The target is the bacterial crossover junction endodeoxyribonuclease RusA: MNYEIFLPFPPTVNHYYVKSRRGIYISKKGRQFREKVADSINEQLPGVVIGDDDRLKVSVTLHPMDKRKRDVDNYNKALLDAITHAGLWGDDSQVDQLFNYRGEIVKGGMCVVKIEPAEEIKSKFG

The starting binder is a nanobody, numbered sequentially along its chain: QVQLVESGGGLVQPGRSLRLSCAASGYDFRRNYHAWYRQAPGKQRELVASIISSSFIYYADSVKGRFTISRDNGKNTVYLQMNSLKPEDTAVYYCNVTPRDYWGQGTQVTVSS

In silico complex, binder last:
């Protein structure tokens, strides 16, 4: 299987979750992001569900809306959680390989997520 | 073969409305995102609006609140509803699909008294 999906630019993990006295919860920004991700996936890949036993290679290209400095790996928790919540795969623990890329600026911001079968590991330490 | 056919352009008075349509064929419509661009004489082509999903839409500042992009996945058609038209909206409007990067032939919109 090979999928390429276009999703909204994710919030950072710190904006996705909220600390409270009873634990950590999804923020309002996080819930809005989840909804937009679910809608995007349902429209681009209607009826697609990746099997729970599939091991995945996920490539994330971030296209920010402006030139502000950003660490490319600050968005993975929010993004993978939202994809899991949308039901495209069973659990983000299925992701064996995760690649992060910095893309060109795009008006409005967005990201491209490619999902492929995980590659065979050539070394036990690699 | 990929085809994008725009329609719905015309000559209208300021303050009136037009609805542009882009009929698409030859590719997996749902797995691509769509945009409207426009080009006025002597100017560079500019992005007007793009739609990745019903919940993920971008508008240029110059058209926010006046233009609405939408699509019908059952008809493989993208729409641009243009309300409160102004003379500066005069341009050829082009439909675009990405990542395939195909363009239609364009439809002329002229807003004049």
């Amino acid at each position: 299987m090979n999928y390429e999906i276009f999703l909204p630019f994710p919030p950072t993990v710190n904006h996705y979750y909220v600390k409270s006295r009873r634990g950590i919860y999804i923020s309002k920004k996080g819930r809005q992001f989840r909804e937009k991700v679910a809608d995007s996936i349902n429209e681009q890949l209607p009826g697609v569900v990746i099997g729970d036993d599939d091991r995945l290679k996920v490539s994330v290209t971030l296209h920010p809306m402006d030139k502000r400095k950003r660490d490319v790996d600050n968005y993975n928790k929010a993004l993978l959680d939202a994809i899991t919540h949308a039901g495209l795969w069973g659990d983000d623990s299925q992701v064996d390989q995760l690649f992060n890329y910095r893309g060109e600026i795009v008006k409005g911001g967005m990201c491209v997520v490619k999902i492929e079968p995980a590659e065979e590991i050539k070394s036990k330490f690699g | 073969q990929v085809q994008l056919v725009e329609s719905g352009g015309g000559l209208v008075q300021p303050g009136r409305s037009l609805r542009l349509s882009c009929a698409a064929s030859g590719y997996d419509f749902r797995r691509n995102y769509h945009a409207w661009y426009r080009q006025a004489p002597g100017k560079q082509r500019e992005l007007v609006a793009s739609i990745i999903s019903s919940s993920f839409i971008y508008y240029a500042d110059s058209v926010k609140g006046r233009f609405t992009i939408s699509r019908d996945n059952g008809k493989n058609t993208v729409y641009l509803q243009m309300n409160s038209l102004k003379p500066e909206d005069t341009a050829v409007y082009y439909c675009n699909v990405t990542p395939r990067d195909y363009w239609g032939q364009g439809t002329q919109v002229t807003v004049s008294s």

Every structure and binding outcome here comes from computation, not from experiment.

What happens when the binder's Tyr33 (CDR1) changes to Phe and Tyr58 (CDR2) to Lys? The result is a large predicted loss. Tyr33 lies against the target's Phe6, and Tyr58 against its Lys107 and Gly108, but the mutant cannot be placed reliably. A lysine beside Lys107 might be repelled, though either mutation could be responsible. The starting sequence remains the working design.

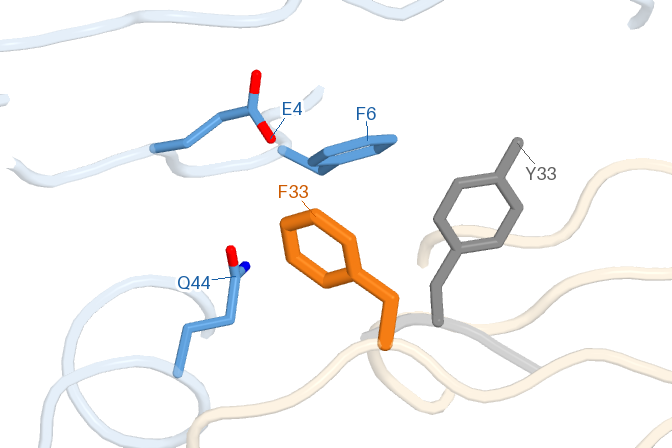
Tyr33 to Phe, with the old side chain gray, the new one orange and the target's Glu4, Phe6 and Gln44 blue. In every panel, a dashed line is a polar contact in that particular model; only those that persist from model to model count as bonds in the text.

How does the binder fare with Ile52 to Val and Ser53 to Gln, both in CDR2? It is expected to bind far more weakly, and neither mutation is kept. Ile52 touches the target's Phe6, while Ser53 hydrogen-bonds to its Ser40. The mutant's position is uncertain, but valine may fall short or glutamine may crowd the target's helix.

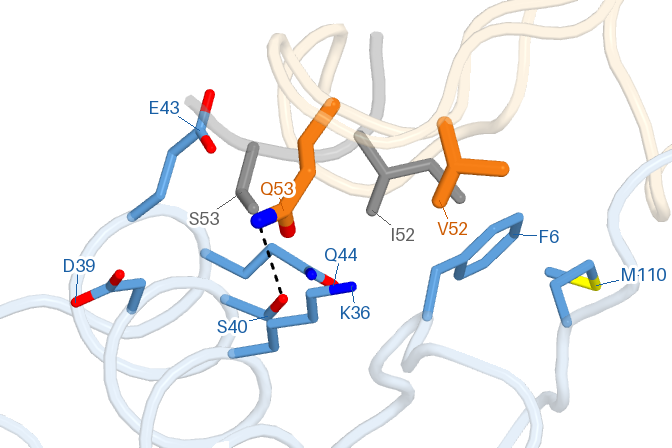
Ile52 to Val and Ser53 to Gln, with the target's Phe6, Ser40 and Glu43.

What about Ser55 to Lys with Phe56 to Leu, further along CDR2? This pair is predicted to diminish binding sharply and is dropped. Ser55 hydrogen-bonds to the target's Asp39 and touches Lys36, while Phe56 covers its Leu7, Pro8 and Met110. No dependable model of the new complex emerges. A long, positive side chain may fit poorly beside Lys36, but the two effects cannot be separated.

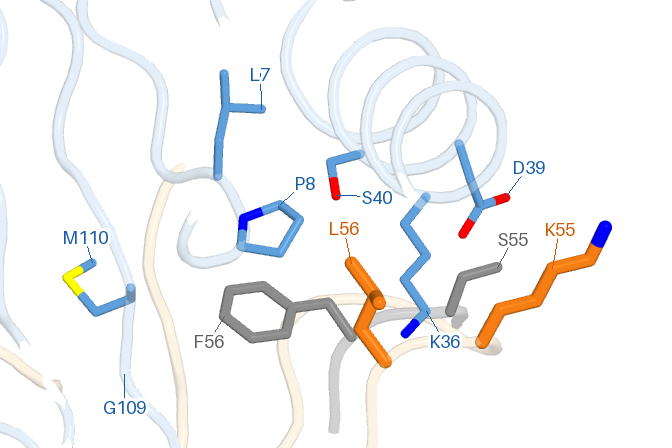
Ser55 to Lys and Phe56 to Leu, with the target's Pro8, Lys36, Asp39 and Met110.

What follows from Tyr33 to Asn together with Ser54 to Val in CDR2? A large loss is predicted, so the working design stands. Asparagine offers no ring to the target's Phe6, and valine lacks the hydroxyl that Ser54 can offer its Glu43. With no trustworthy placement for the mutant, the cause stays open.

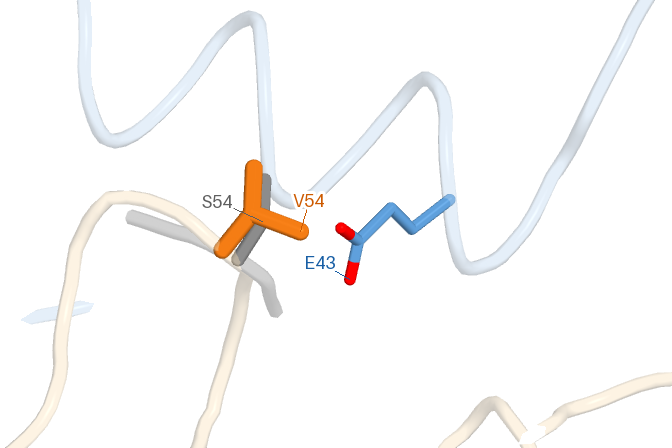
Ser54 to Val, with the target's Glu43.

How does Phe56 to Ser, paired with Arg100 to Lys in CDR3, affect binding? The mutant is expected to be a stronger binder and becomes the working design. Ser56 only grazes the target's Pro8, Lys36 and Ser40, giving up the ring's hydrophobic contacts. The binder's Ile52 now reaches the target's Leu7, while Ser55 loses touch with Lys36. Neither residue at position 100 makes a lasting contact here, so the contacts do not readily explain the gain.

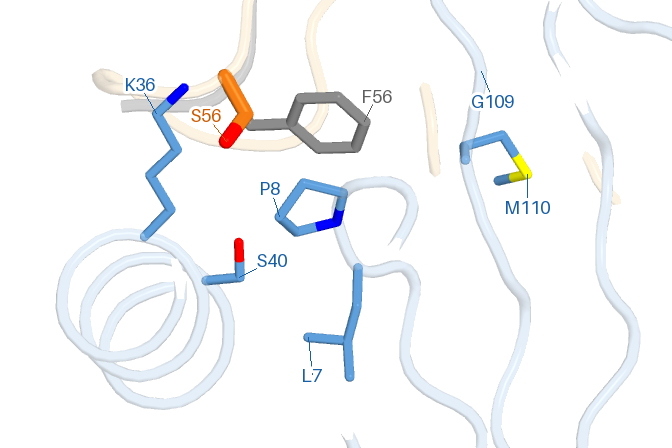
Phe56 to Ser, with the target's Leu7, Pro8, Lys36, Ser40 and Met110.

What does Tyr58 to Asn do by itself? It brings a steep predicted loss and is discarded. Tyrosine lays a broad ring against the target's Lys107 and Gly108, whereas the asparagine mutant has no reliable binding position. A short amide probably cannot cover this loop.

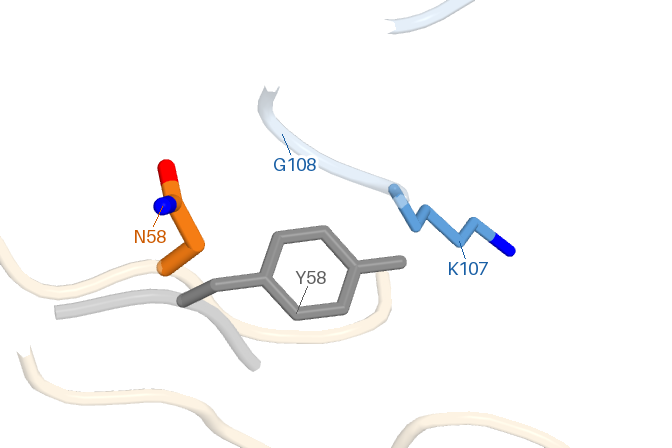
Tyr58 to Asn, with the target's Lys107 and Gly108.

What if Ser56 goes back to Phe while Thr98, in CDR3, changes to Gly? Predicted binding is about the same, and the working design is retained. The ring regains the target's Leu7, Pro8 and Met110, Ile52 trades Leu7 for Met110, and Ser55 touches Lys36 again. Gly98 loses threonine's faint contact with the target's Phe6. Position 56 seems to accept either residue, although the two mutations could offset each other.

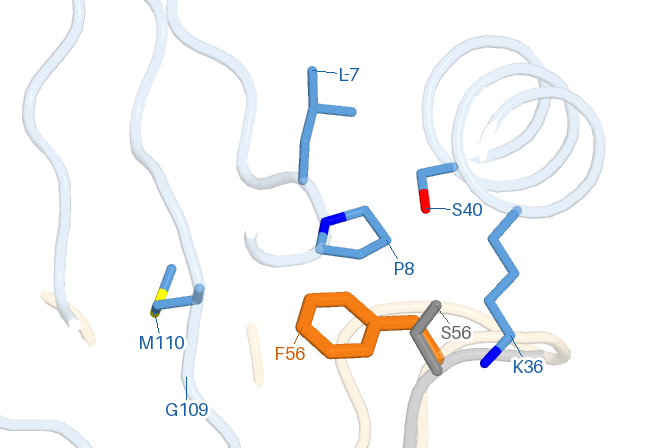
Ser56 to Phe, with the target's Leu7, Pro8 and Met110.

How do Arg30 to Gln, in CDR1, and Ser53 to Gln work together? The mutant is expected to be a much weaker binder and is set aside. Arg30 rests on the target's Pro46, and Ser53 sits against its Asp39 and Ser40. The new complex cannot be modelled with confidence. Gln53 has now appeared in two large predicted losses, which suggests limited room, though it has a partner mutation each time.

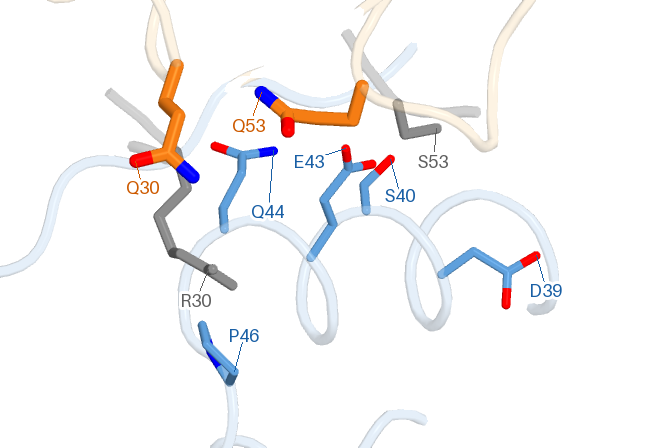
Arg30 to Gln and Ser53 to Gln, with the target's Asp39, Ser40 and Pro46.

What is the effect of Ser54 to Phe alone? It is predicted to boost binding, and Phe54 joins the working design. The serine's side-chain hydrogen bond to the target's Glu43 disappears, but the backbone bond survives and the ring settles against Asp39. Covering more of the helix apparently outweighs the lost bond, so the hydroxyl alone is unlikely to explain the earlier result with valine.

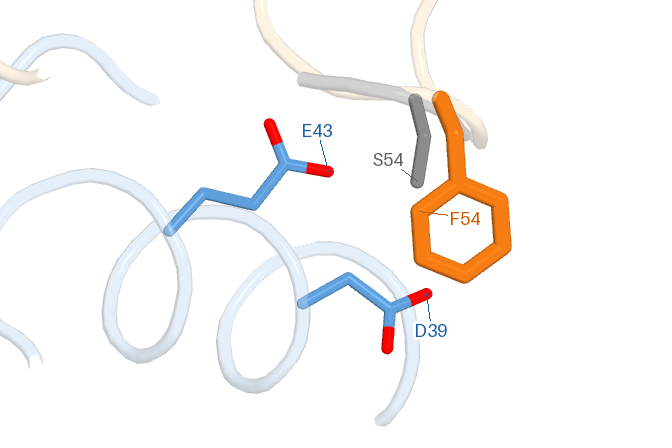
Ser54 to Phe, with the target's Asp39 and Glu43.

Where do Ser56 to Ala and Tyr58 to Phe lead? They give a predicted loss and are not adopted. Ala56 still brushes the target's Pro8 and Ser40, though no longer Lys36, and Phe58 still lies against its Lys107 and Gly108. Each mutation removes a hydroxyl, and this pair cannot show which matters.

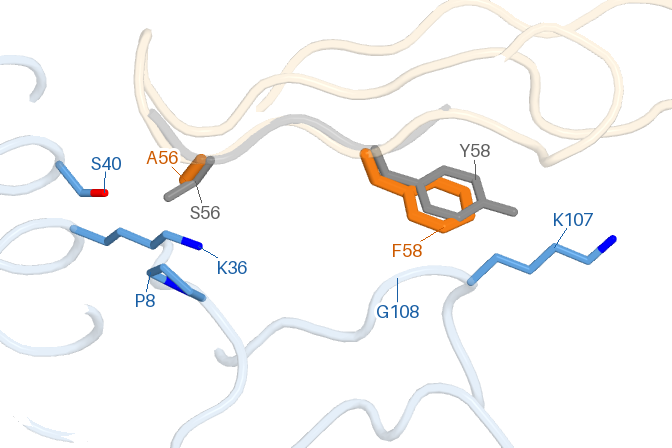
Ser56 to Ala and Tyr58 to Phe, with the target's Pro8, Ser40, Lys107 and Gly108.

And what of Tyr58 to Phe on its own? This too is predicted to diminish binding, so Tyr58 stays. The mutation could therefore account for the previous loss without Ala56. Both rings touch the target's Lys107 and Gly108, leaving the difference unexplained by contacts, but a polar tip may suit this charged loop.

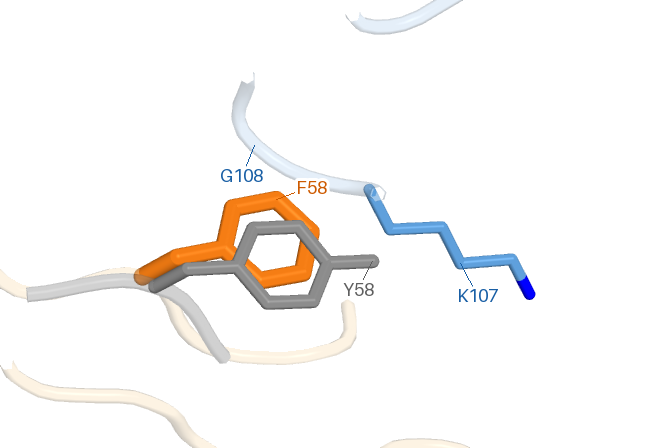
Tyr58 to Phe, with the target's Lys107 and Gly108.

What comes of Tyr33 to Thr combined with Pro99 to Ile in CDR3? The outcome is a predicted gain, and both enter the working design. Tyr33 by now touches the target's Phe6 and Met110, and threonine keeps only Phe6. Where proline meets just Phe6, Ile99 also reaches the target's His63 and Met110. The binder's Ile52 adds Pro8 and Met110, and its Thr98 adds Met110. A smaller residue at 33 may let these neighbors close around the hydrophobic patch, though the credit belongs to the pair.

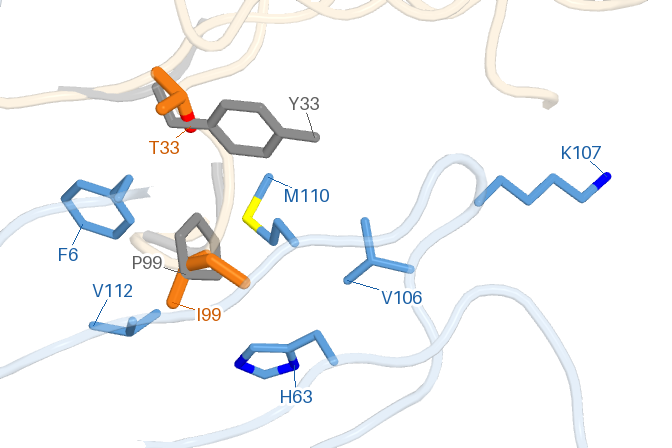
Tyr33 to Thr and Pro99 to Ile, with the target's Phe6, His63 and Met110.

How does the binder respond to Arg30 to Asn with Ser53 to Leu? Predicted binding falls a long way, and the pair is rejected. In the working design, Arg30 touches the target's Pro46 and hydrogen-bonds to the backbone of Glu43, while Ser53 sits against Ser40. The mutant's placement is unreliable. Asparagine may be too short for the first job, or leucine too bulky for the second.

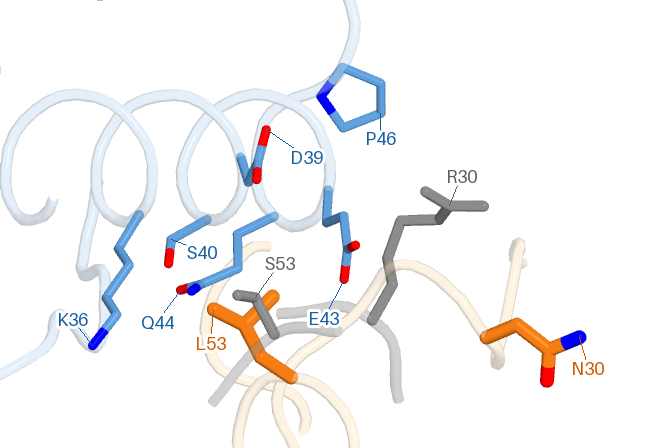
Arg30 to Asn and Ser53 to Leu, with the target's Ser40, Glu43 and Pro46.

What does Asn32 to Lys, in CDR1, do? It is expected to make a far weaker binder, so Asn32 remains. Asparagine only skims the target's Phe6, and the mutant yields no convincing complex. So light a contact does not explain the loss, and Asn32 may instead help shape its own loop.

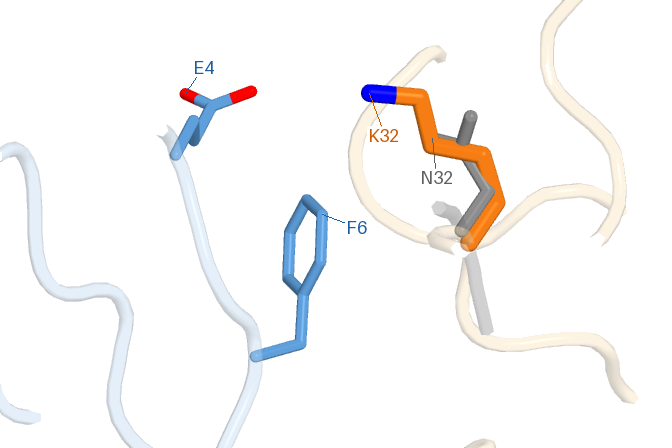
Asn32 to Lys, laid onto the working design's pose, with the target's Glu4 and Phe6.

What if Thr33 returns to Tyr while Asp101, in CDR3, changes to Glu? A loss is predicted, and the working design is unchanged. Tyr33 keeps contact with the target's Phe6 and adds Met110, but the binder's Ile52 and Thr98 both lose Met110. New contacts from Arg31 to the target's Gln44, including a backbone hydrogen bond, and from Ile52 to Phe6 evidently do not compensate. Position 101 has no steady partner either way, which points toward the ring displacing its neighbors.

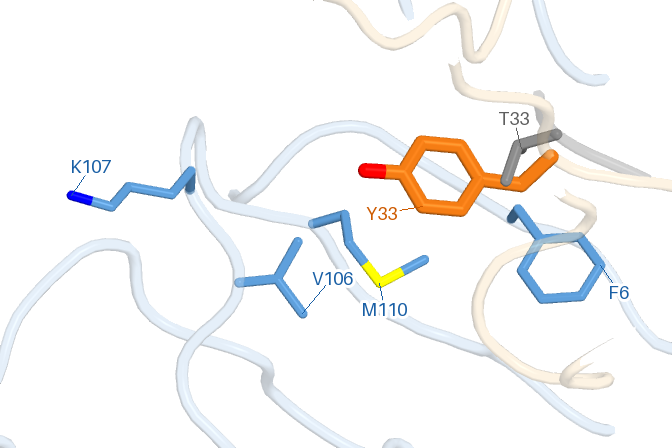
Thr33 to Tyr, with the target's Phe6, Val106 and Met110.

How does Lys100 to Tyr turn out? It carries a large predicted loss and is not kept. In the current working design, Lys100 forms a salt bridge with the target's Glu4, which neutral tyrosine cannot do. The mutant cannot be positioned with any certainty, but the lost charge pairing is a plausible cause.

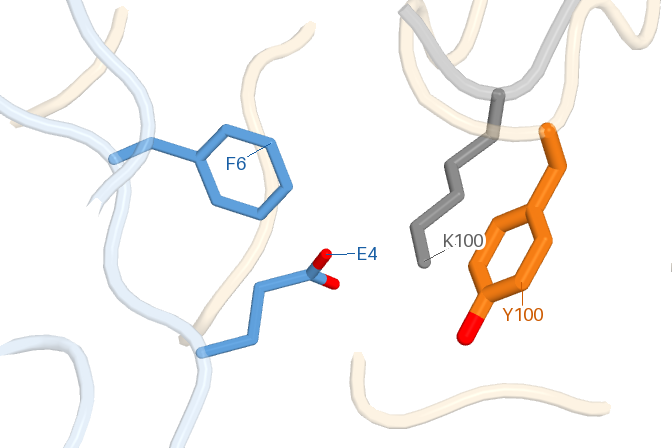
Lys100 to Tyr, laid onto the working design's pose, with the target's Glu4 and Phe6.

What does Asp101 to Glu do in isolation? Predicted binding is essentially unchanged, and Asp101 stays. Neither acidic side chain makes a lasting contact with the target. This supports Tyr33 as the source of the loss when the two mutations are combined.

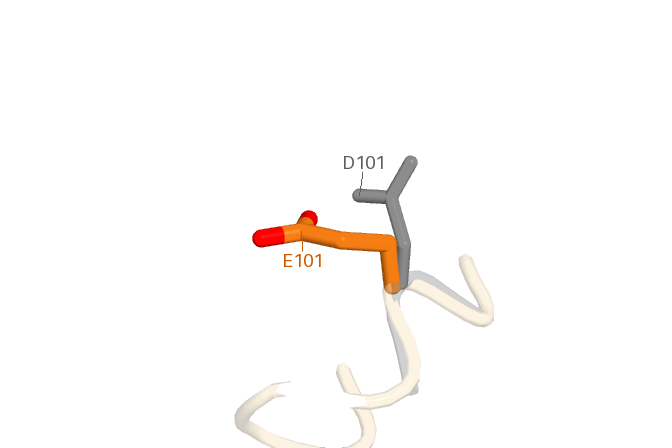
Asp101 to Glu, with no target residue close enough to be drawn.

What happens with Arg31 to Gly in CDR1? The mutation is predicted to diminish binding greatly and is discarded. Arg31 leans on the target's Leu45, while the mutant has no well-defined place on the target. Glycine removes the whole side chain and may also loosen the loop.

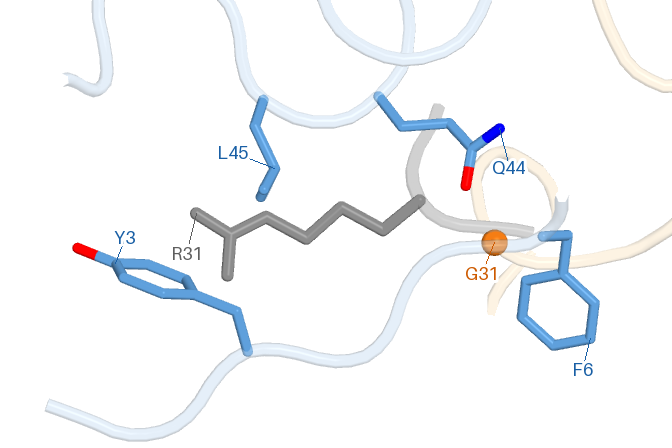
Arg31 to Gly, with the target's Gln44 and Leu45.

How does Thr33 to Gln compare with the working design? A much weaker binder is expected, so Thr33 is retained. Glutamine touches the target's Met110 instead of Phe6. The binder's Ile52 loses Pro8 and Met110, and Thr98 shifts from Met110 to the target's Val106, while Arg30 and Arg31 gain contact with its Gln44. Like tyrosine, the longer side chain seems to disturb the packing around Met110, and it gives up Phe6 as well.

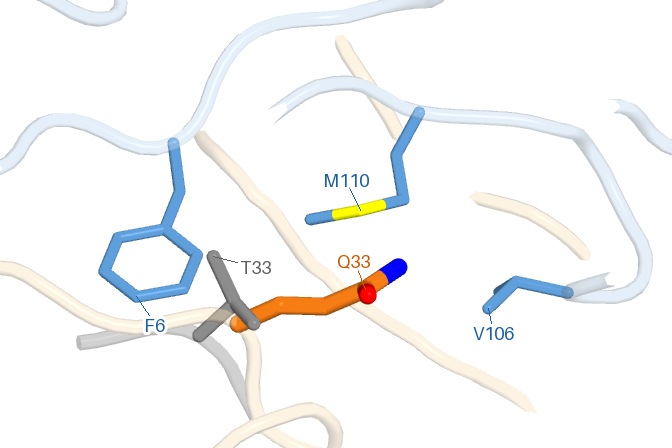
Thr33 to Gln, with the target's Phe6, Val106 and Met110.

The best design overall carries Tyr33 to Thr, Ser54 to Phe, Phe56 to Ser, Pro99 to Ile and Arg100 to Lys. Its interface is modelled with confidence, and it is expected to be a far stronger binder than the starting nanobody.

Its sequence is: QVQLVESGGGLVQPGRSLRLSCAASGYDFRRNTHAWYRQAPGKQRELVASIISFSSIYYADSVKGRFTISRDNGKNTVYLQMNSLKPEDTAVYYCNVTIKDYWGQGTQVTVSS

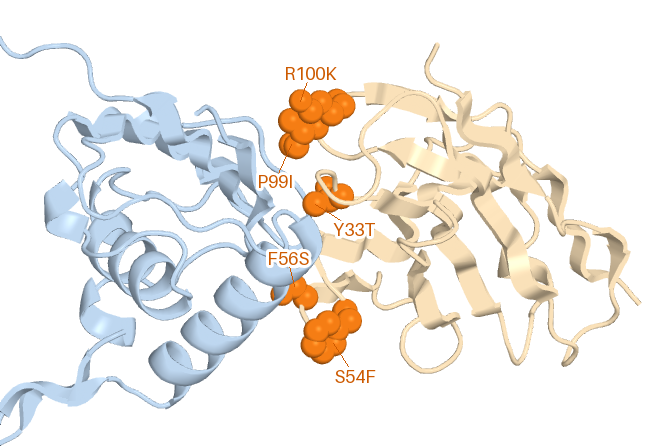
The whole final complex, with the target pale blue, the binder pale orange and the side chains that differ from the start as orange spheres.

For this target, the predictions favor compact, branched side chains over the patch formed by its Phe6, Leu7, Pro8, His63 and Met110. The binder's Thr33, Ile52, Thr98 and Ile99 share that surface, and with Ile99 present, the longer Tyr or Gln at 33 fares worse. Position 56 does not appear to need a ring.

Along the target's helix, the predictions favor Phe54 against Asp39, with its backbone bonded to Glu43. Ser53 beside the target's Ser40 and Ser55 bonded to Asp39 seem best left small, although their replacements were tested only in pairs. The binder's framework Arg71, never mutated, forms a salt bridge with Glu43.

Around these contacts, the predictions favor the binder's Tyr58, hydroxyl included, against the target's Lys107 and Gly108, and a positive Lys100 opposite its Glu4. Long arginines at binder positions 30 and 31 reach the target's Pro46 and Leu45. Single mutations argue against Gly31, Lys32, Asn58, Phe58 and Tyr100 in the binder, while position 101 accepts either Asp or Glu.